# Fitting an antibody to a PC4 domain

A lone tryptophan stands out in a glutamate-rich site on the target, a transcriptional coactivator p15 (PC4) C-terminal domain-containing protein from Anaerovorax sp. IOR16.

Target: MSGREREKDRDREITFEVEEHLGIIGTSPTGWKKELNMVAWNGTPAKYDIRDWDEDHSHMSRGVTMNKDEVKSLSEILNGLQLQ

Starting antibody Fv: VH: QVQLVQSGAEVKKPGASVKVSCKASGYTDDSGPVSWVRQAPGQGIEWMGWINEEVDRTNYAQKVQGRVTMTTDRSTSTAYMDLRSLRSDDTAVYYCARRFSVYDDSSGYGRYLQVWGQGTTVTVSS VL: DVVMTQSPLSLPVTLGQPASISCRSSQSLVNIYGQTYFNWFQQRPGQSPRRLIYKVSNRDSGVPDRFSGSGSGTDFTLKISRVEAEDVGFYYCMQDLDGPYTFGGGTKVEIK

In silico complex, binder last:
């Protein structure tokens, strides 16, 4: 078994890069903003990312990542709901 | 293994247009923006802009705003940079560049690799 | 535009010895998410540019570990721990925080 897997599990720091800010979905009563961004986690390709950020972006919530196909499907589902 | 292959050298007169192509080979379609830079003879590197087809956005340097259009063709994995109203100071080598992830599902972690095209010499002279 | 100022402009080096290049930006390169958008590039004679370092200190895939980047805010350094013959060429710093993205004027590294 390669020692690579043990090093990966034990010492890896989570990294991220916000490749693009796409928009603000909403603001919570406490001032956090739910944002849609393109985010690359841990050196992987960027994905669509929805999560809350505090006012100065020093903290983030847990969030949801989606690939382009999932976003397309979500868009179709939302359009079918007729949210006007 | 992974390459960006650009179209060949061009000689143009002032006022003409040039369209440089940049084709990816050996890649999947999970890459980020395509950037374009240029380097005039004996000079440093100047950024021209990028196109991100994933989100249908472009960003152009102010110096070329209004004269440049960047596009992609996903079916051929090719990006294009179209520069119009050419001037002699547009003489340069034009490069495309694109970031890729070297990603292995078994590890859950990747590394970035920025790949550059070989360059396309555009000469604008009367 | 963000101005990127490199020093030195010319750097004669001895094989096997360390080398260091500095770059300063005219403004902070930290985005609202706490990420620093600063990069180092190498251009060997007759070749395309090659990214060495992104986000201050991360080596691109395939870049030897004798290259390291450091710095914060507006002041950044590229170090080569032991110069090799293939390290000859031009080195550029670059910011990609704020458009237009801008490069430093370059540092020519040559064997003395």
């Amino acid at each position: 078994m390669s020692g690579r897997e043990r090093e990966k599990d034990r010492d890896r720091e989570i990294t991220f890069e916000v490749e693009e800010h796409l928009g603000i979905i909403g603001t919570s009563p406490t001032g956090w903003k739910k944002e849609l961004n393109m985010v690359a986690w841990n050196g992987t390709p960027a994905k669509y990312d929805i999560r809350d950020w505090d006012e100065d972006h020093s903290h983030m919530s847990r969030g949801v990542t989606m690939n382009k196909d999932e976003v397309k499907s979500l868009s179709e589902i939302l359009n079918g709901l007729q949210l006007q | 293994q992974v390459q960006l292959v650009q179209s060949g050298a061009e000689v143009k007169k002032p006022g003409a247009s040039v369209k440089v192509s940049c084709k990816a080979s050996g890649y999947t379609d999970d890459s980020g923006p395509v950037s374009w830079v240029r380097q005039a003879p004996g000079q440093g590197i100047e950024w021209m802009g990028w196109i991100n087809e994933e989100v249908d956005r472009t960003n152009y340097a102010q110096k070329v705003q209004g004269r440049v259009t960047m596009t992609t063709d996903r079916s051929t994995s090719t990006a294009y940079m179209d520069l119009r109203s050419l001037r002699s100071d547009d003489t340069a080598v034009y490069y495309c560049a694109r970031r890729f992830s070297v990603y292995d599902d078994s590890s859950g972690y990747g590394r970035y690799l920025q790949v550059w095209g070989q360059g396309t010499t555009v000469t604008v002279s009367s | 535009d963000v101005v990127m100022t490199q020093s030195p402009l010319s750097l004669p080096v001895t094989l096997g010895q360390p080398a260091s290049i500095s770059c300063r930006s005219s403004q902070s390169l930290v985005n609202i998410y706490g990420q620093t958008y600063f990069n180092w590039f190498q251009q060997r004679p007759g070749q395309s540019p090659r990214r060495l370092i992104y986000k201050v200190s991360n080596r691109d895939s395939g870049v030897p570990d004798r290259f390291s980047g450091s710095g914060s805010g507006t002041d950044f350094t590229l170090k080569i721990s032991r110069v090799e013959a293939e390290d000859v060429g031009f080195y550029y710093c670059m910011q990609d925080l704020d458009g237009p993205y801008t490069f430093g004027g370059g540092t020519k590294v040559e064997i003395k």

Antibody residues are marked HC (heavy chain) or LC (light chain) and numbered sequentially along each chain; unmarked residues are the target's. Each step modifies the template, the best design so far. All structures and outcomes here are computed predictions, untested by experiment.

## Step 1

Would you keep or drop HC p.Arg99Tyr with LC p.Tyr33Ile?

Prediction: Drop them; binding suffers greatly. In the template, HC Arg99 forms salt bridges with Glu17 and Glu19, while LC Tyr33 packs against Val18, Trp53 and His57 and hydrogen-bonds to His21, Glu35 and Asn37. The variant has no reliable placement, and either loss could be responsible.

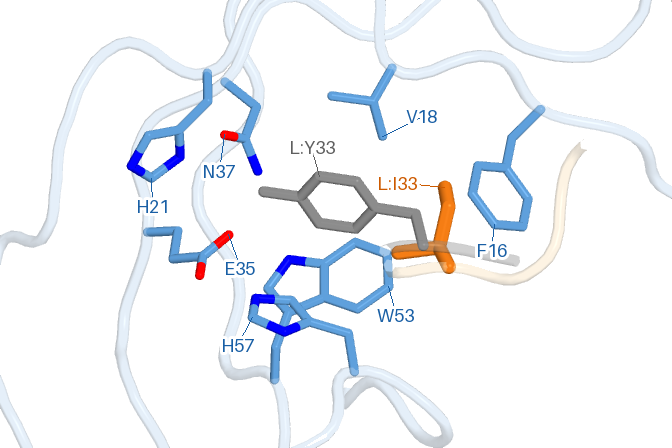
LC p.Tyr33Ile overlaid on the template's pose near Trp53, with the old side chain gray, the new orange and target residues blue. These views use one predicted model apiece and draw its polar contacts as dashes; only those that persist from model to model count as bonds in the text.

## Step 2

Is it correct that HC p.Asp30Gly outperforms the template?

Prediction: No, it underperforms. HC Asp30 in CDR-H1 rests against Pro45, and with glycine the pose becomes uncertain. That small contact hardly explains the result.

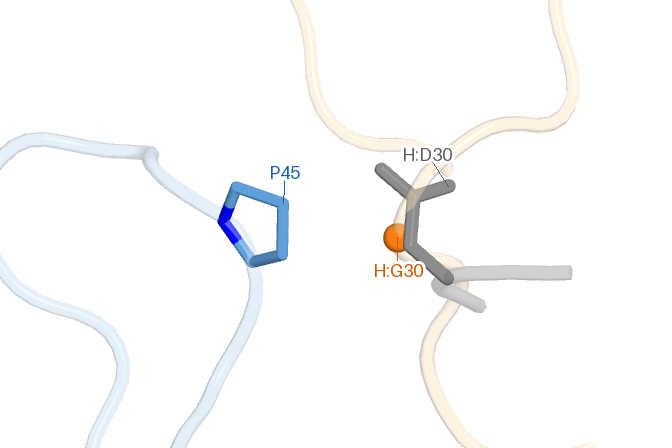
HC p.Asp30Gly beside Pro45.

## Step 3

Do HC p.Ser107Asp, HC p.Tyr109Pro, LC p.Gln35Phe and LC p.Tyr37Lys together help or hurt?

Prediction: Neither, so the template stays. In CDR-L1, hydrogen bonds to the target's backbone give way to phenylalanine packing against Phe16 and Glu17 and a lysine salt bridge to Glu17. HC Asp107 gains a backbone hydrogen bond with Arg12, where HC Pro109 loses packing. The pose shifts, and gains may offset losses.

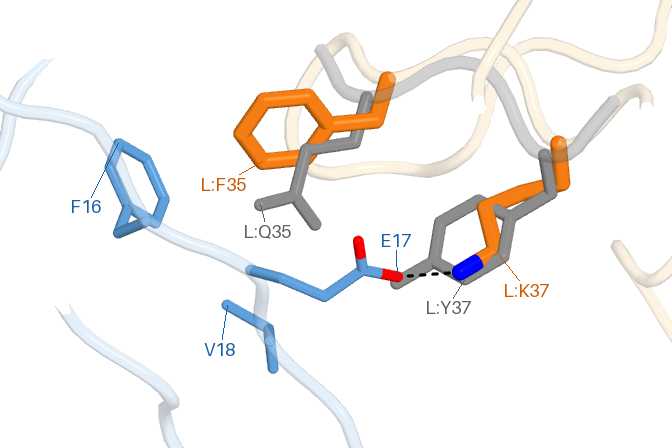
LC p.Gln35Phe and LC p.Tyr37Lys near Phe16, Glu17 and Val18.

## Step 4

With HC p.Val55Tyr and HC p.Gly110Asp, would the complex be more or less stable?

Prediction: Far less stable, with no dependable pose. HC Val55 in CDR-H2 sits against Leu22, Met38 and Tyr48, and HC Gly110 pairs backbones with Asn42. Tyrosine may crowd the hydrophobic patch, or aspartate may suit this acidic site poorly.

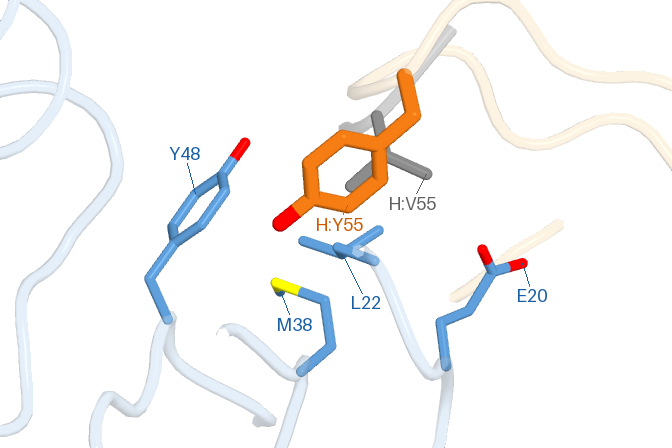
HC p.Val55Tyr overlaid on the template's pose near Leu22, Met38 and Tyr48.

## Step 5

Do HC p.Glu54Tyr, HC p.Tyr103Phe, HC p.Gly108Trp and LC p.Lys55Met make the antibody stickier?

Prediction: No, less sticky. In the template, HC Glu54 contacts Tyr48 and Lys68, HC Tyr103 meets Thr44, HC Gly108 grazes Asn42 and Thr44, and LC Lys55 pairs with Glu17. Added bulk could interfere, but the variant's placement is too uncertain to tell.

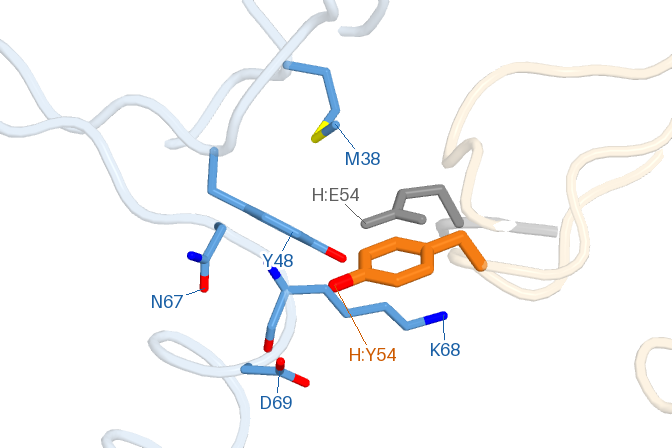
HC p.Glu54Tyr overlaid on the template's pose near Tyr48 and Lys68.

## Step 6

Would you keep or drop HC p.Asp105Tyr with LC p.Pro100Val?

Prediction: Drop them; binding suffers. Neither original residue touches the target steadily and the variant lacks a clear pose, so contacts offer no explanation.

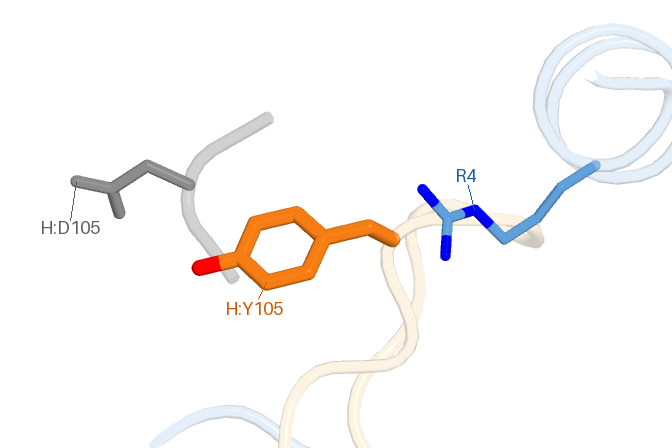
HC p.Asp105Tyr overlaid on the template's pose near Arg4.

## Step 7

Is it correct that LC p.Tyr37Lys alone outperforms the template?

Prediction: Yes, and it becomes the template. A hydrogen bond to the Val18 backbone is traded for a salt bridge to Glu17, while LC Lys55 loses its own bridge there. A flexible positive side chain plausibly suits this acidic strand.

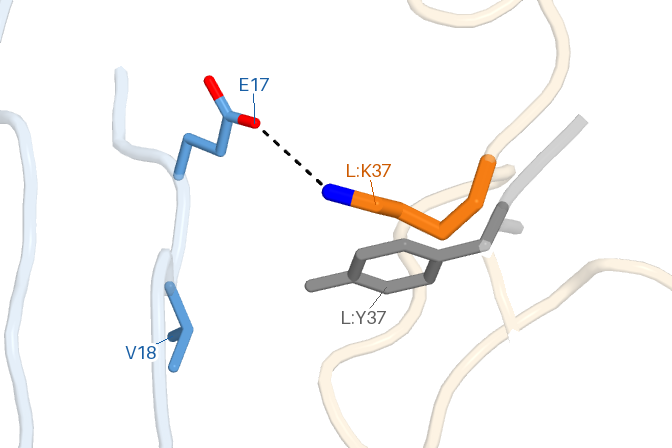
LC p.Tyr37Lys beside Glu17 and Val18.

## Step 8

Do HC p.Arg99Glu and HC p.Tyr109Arg help or hurt?

Prediction: They hurt badly, leaving no trustworthy pose. In the template, HC Tyr109 contacts Asn42 and the Glu13 backbone. The likelier problem, though not isolated here, is a negative charge where HC Arg99 pairs with Glu17 and Glu19.

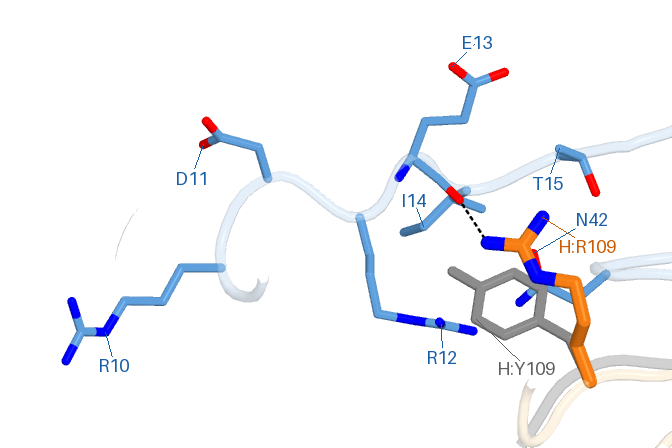
HC p.Tyr109Arg near Arg12, Glu13 and Asn42.

## Step 9

With HC p.Glu54Gln and HC p.Arg111Asn, would the complex be more or less stable?

Prediction: Far less stable, and its geometry is uncertain. Glutamine could in principle preserve HC Glu54's backbone hydrogen bond to Tyr48, and replacing HC Arg111 removes a like charge near Arg10. Weaker attraction to Lys68 is possible, but the contacts do not explain so large a drop.

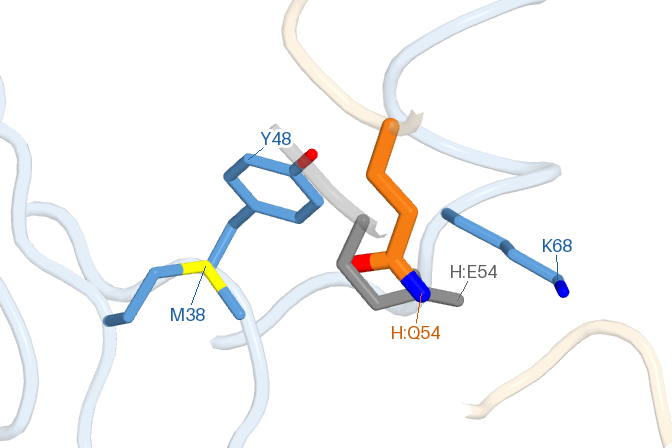
HC p.Glu54Gln near Met38, Tyr48 and Lys68.

## Step 10

Do HC p.Gly110Met and LC p.Lys55His make the antibody stickier?

Prediction: Yes, stickier, and both carry forward. In CDR-H3, methionine packs against Gly43 in place of glycine's backbone bond to Asn42. In CDR-L2, histidine packs against and hydrogen-bonds to Glu17, replacing lysine's salt bridge to Glu5. Either may drive the gain, which comes despite HC Arg57 losing contact with His21 and Leu22.

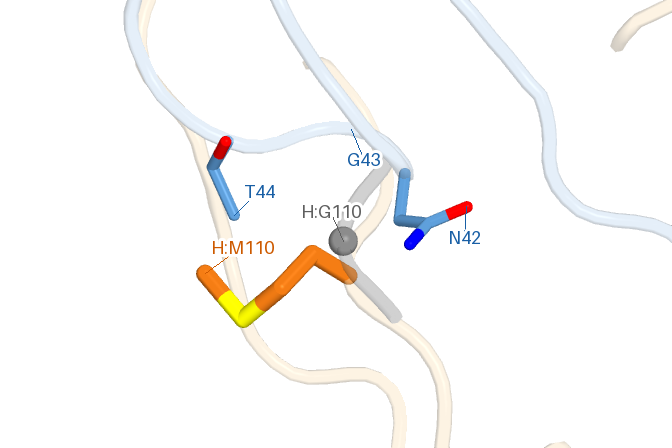
HC p.Gly110Met beside Asn42, Gly43 and Thr44.

## Step 11

Would you keep or drop HC p.Arg99Glu alone?

Prediction: Drop it; binding suffers severely, and no reliable pose emerges. This CDR-H3 charge reversal is damaging by itself, probably because repulsion replaces the salt bridges to Glu17 and Glu19.

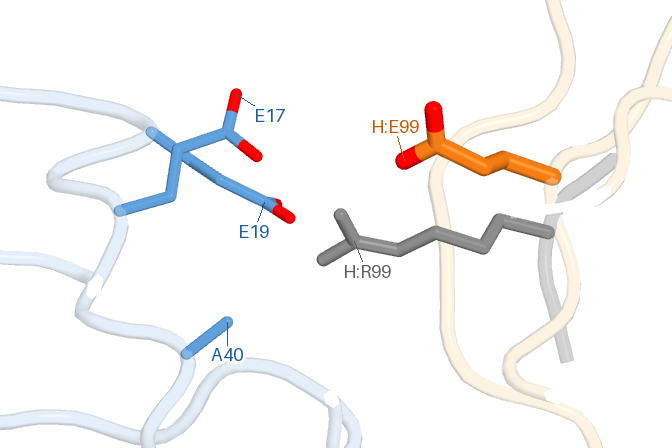
HC p.Arg99Glu near Glu17, Glu19 and Ala40.

## Step 12

Is it correct that HC p.Ser101Arg with LC p.Tyr33Met outperforms the template?

Prediction: No, it falls far short, with its placement unresolved. HC Ser101 bonds to the Gly43 backbone and nestles against Thr44 and Pro45, where arginine may not fit. Methionine also lacks the hydroxyl that LC Tyr33 offers Glu35 and Asn37.

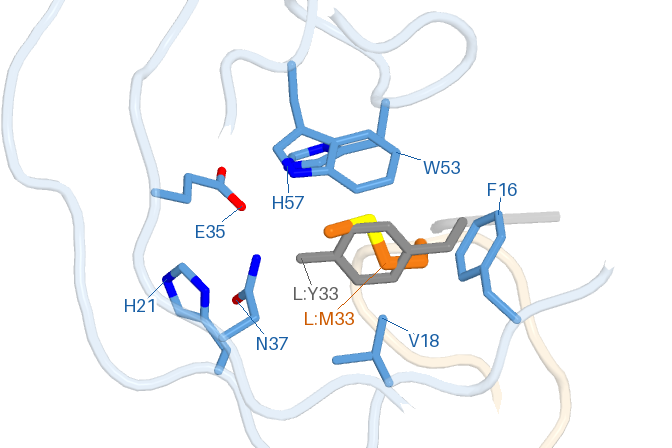
LC p.Tyr33Met near Glu35, Asn37 and Trp53.

## Step 13

Do HC p.Asp30Gly and HC p.Val55Ile help or hurt?

Prediction: They help, and both enter the template. Isoleucine, one carbon larger than valine, keeps the contacts with Leu22, Met38 and Tyr48 and also reaches Glu20. Glycine gives up Pro45 and is unfavorable alone in step 2, so isoleucine probably supplies the gain, although the template has since changed.

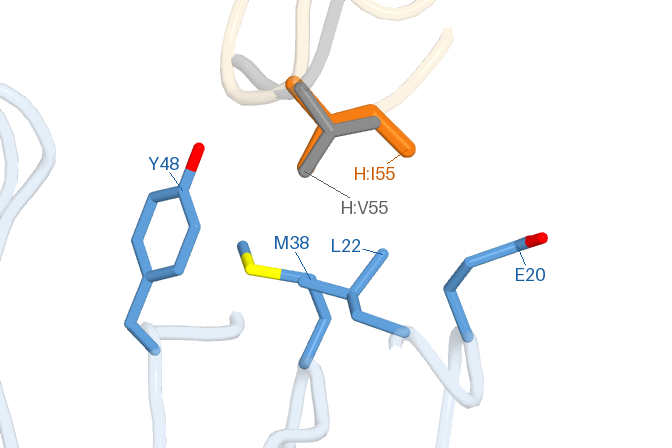
HC p.Val55Ile near Glu20, Leu22, Met38 and Tyr48.

## Step 14

With HC p.Tyr109Arg, HC p.Arg111Ser, LC p.Asn31Asp and LC p.Ile32Arg, would the complex be more or less stable?

Prediction: More stable, and all four carry forward. LC Arg32 retains packing against His57 and adds packing and a hydrogen bond with His21. The other three make little or no contact, so it is the plausible but unproven contributor. Meanwhile, LC Lys37 and LC His55 lose their polar bonds to Glu17, and LC Gln35 its bond to Phe16.

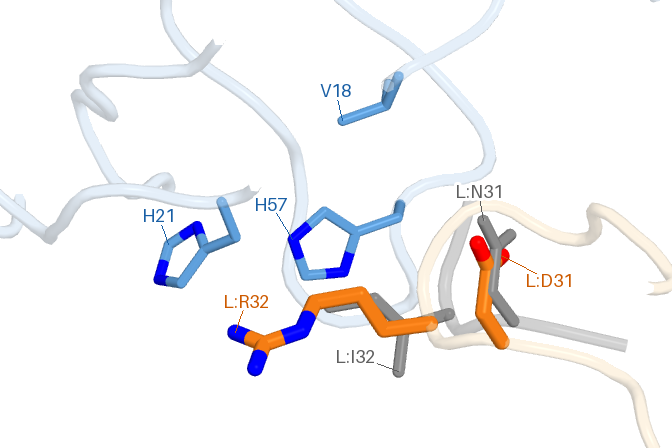
LC p.Ile32Arg and LC p.Asn31Asp near Val18, His21 and His57.

## Step 15

Do HC p.Glu54Asp and HC p.Ser111Arg make the antibody stickier?

Prediction: No, about equally sticky, so the template stays. Aspartate preserves both the negative charge and the backbone hydrogen bond to Tyr48, while either residue at HC 111 only brushes Gly43.

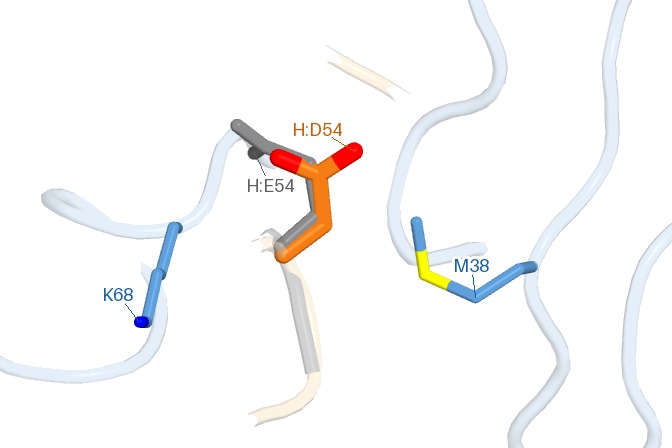
HC p.Glu54Asp near Met38 and Lys68.

## Step 16

Would you keep or drop HC p.Asp29His with LC p.Tyr33Val?

Prediction: Drop them; binding suffers greatly. Valine still meets Val18 and His57 but loses Trp53 and the hydrogen bonds to His21, Glu35 and Asn37. A new salt bridge from LC Arg32 to Glu35 does not compensate. HC Asp29 only grazes Pro45, so losing the tyrosine is the likelier cause.

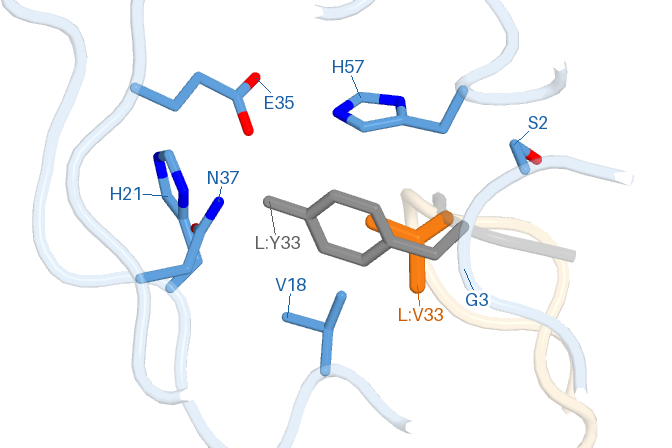
LC p.Tyr33Val near Val18, His21, Glu35 and Asn37.

## Step 17

Is it correct that combining HC p.Glu53Ala, HC p.Ile55Val, HC p.Arg109Tyr and LC p.Arg32Lys outperforms the template?

Prediction: No, it underperforms by a wide margin. Valine loses Glu20, and lysine loses the hydrogen bond to His21. Alanine keeps the backbone bond to Lys68, tyrosine engages Arg12, and HC Arg57 gains a bridge to Glu20, so contacts only partly explain the decline.

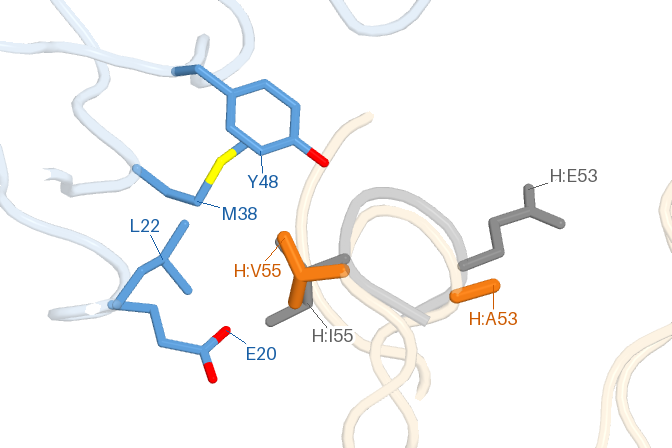
HC p.Ile55Val and HC p.Glu53Ala with Glu20, Leu22, Met38 and Tyr48.

## Step 18

Do HC p.Met110Gly, LC p.Arg32Ser, LC p.Tyr33Phe and LC p.Gln35Asp help or hurt?

Prediction: They hurt badly, and the pose is unresolved. Glycine removes the side chain resting on Gly43, serine may not reach His21, and phenylalanine lacks tyrosine's hydrogen-bonding hydroxyl. Aspartate puts a negative charge where LC Gln35 meets Glu17. Any of these could contribute.

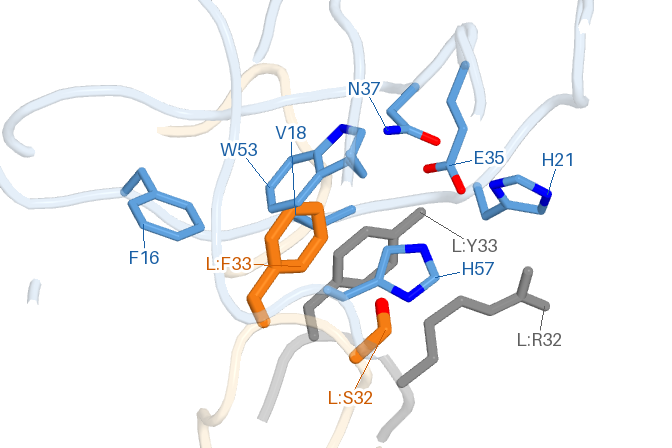
LC p.Tyr33Phe and LC p.Arg32Ser overlaid on the template's pose near His21, Glu35 and His57.

## What does this target want from a binder?

The best design comes from step 14 and is predicted to bind far better than the start. It carries p.Asp30Gly, p.Val55Ile, p.Tyr109Arg, p.Gly110Met and p.Arg111Ser on HC, and p.Asn31Asp, p.Ile32Arg, p.Tyr37Lys and p.Lys55His on LC.

Final design: VH: QVQLVQSGAEVKKPGASVKVSCKASGYTDGSGPVSWVRQAPGQGIEWMGWINEEIDRTNYAQKVQGRVTMTTDRSTSTAYMDLRSLRSDDTAVYYCARRFSVYDDSSGRMSYLQVWGQGTTVTVSS VL: DVVMTQSPLSLPVTLGQPASISCRSSQSLVDRYGQTKFNWFQQRPGQSPRRLIYHVSNRDSGVPDRFSGSGSGTDFTLKISRVEAEDVGFYYCMQDLDGPYTFGGGTKVEIK

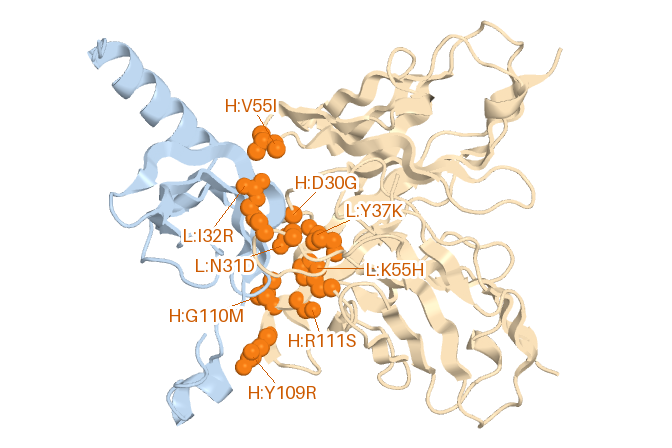
The final complex, with the target pale blue, the antibody pale orange and side chains that differ from the start as orange spheres.

The predictions favor arginine at HC 99, facing Glu17 and Glu19, and tyrosine at LC 33, combining packing against Trp53 with hydrogen bonds to His21, Glu35 and Asn37. They also favor a medium-sized, branched hydrophobic residue, isoleucine, at HC 55 and a long hydrogen-bond donor, arginine, at LC 32. HC Ser101, HC Met110 and HC Tyr112 hold the loop from Gly43 to Pro45, while LC Gln35 and LC His55 lie against Glu17.

The predictions argue against negative charge facing the acidic strand and against replacing LC Tyr33. More tentatively, they disfavor bulky residues at HC 55 or HC 101 and loss of the acid at HC 54. Apart from the charge reversal at HC 99, these preferences are inferred from substitutions made in combination.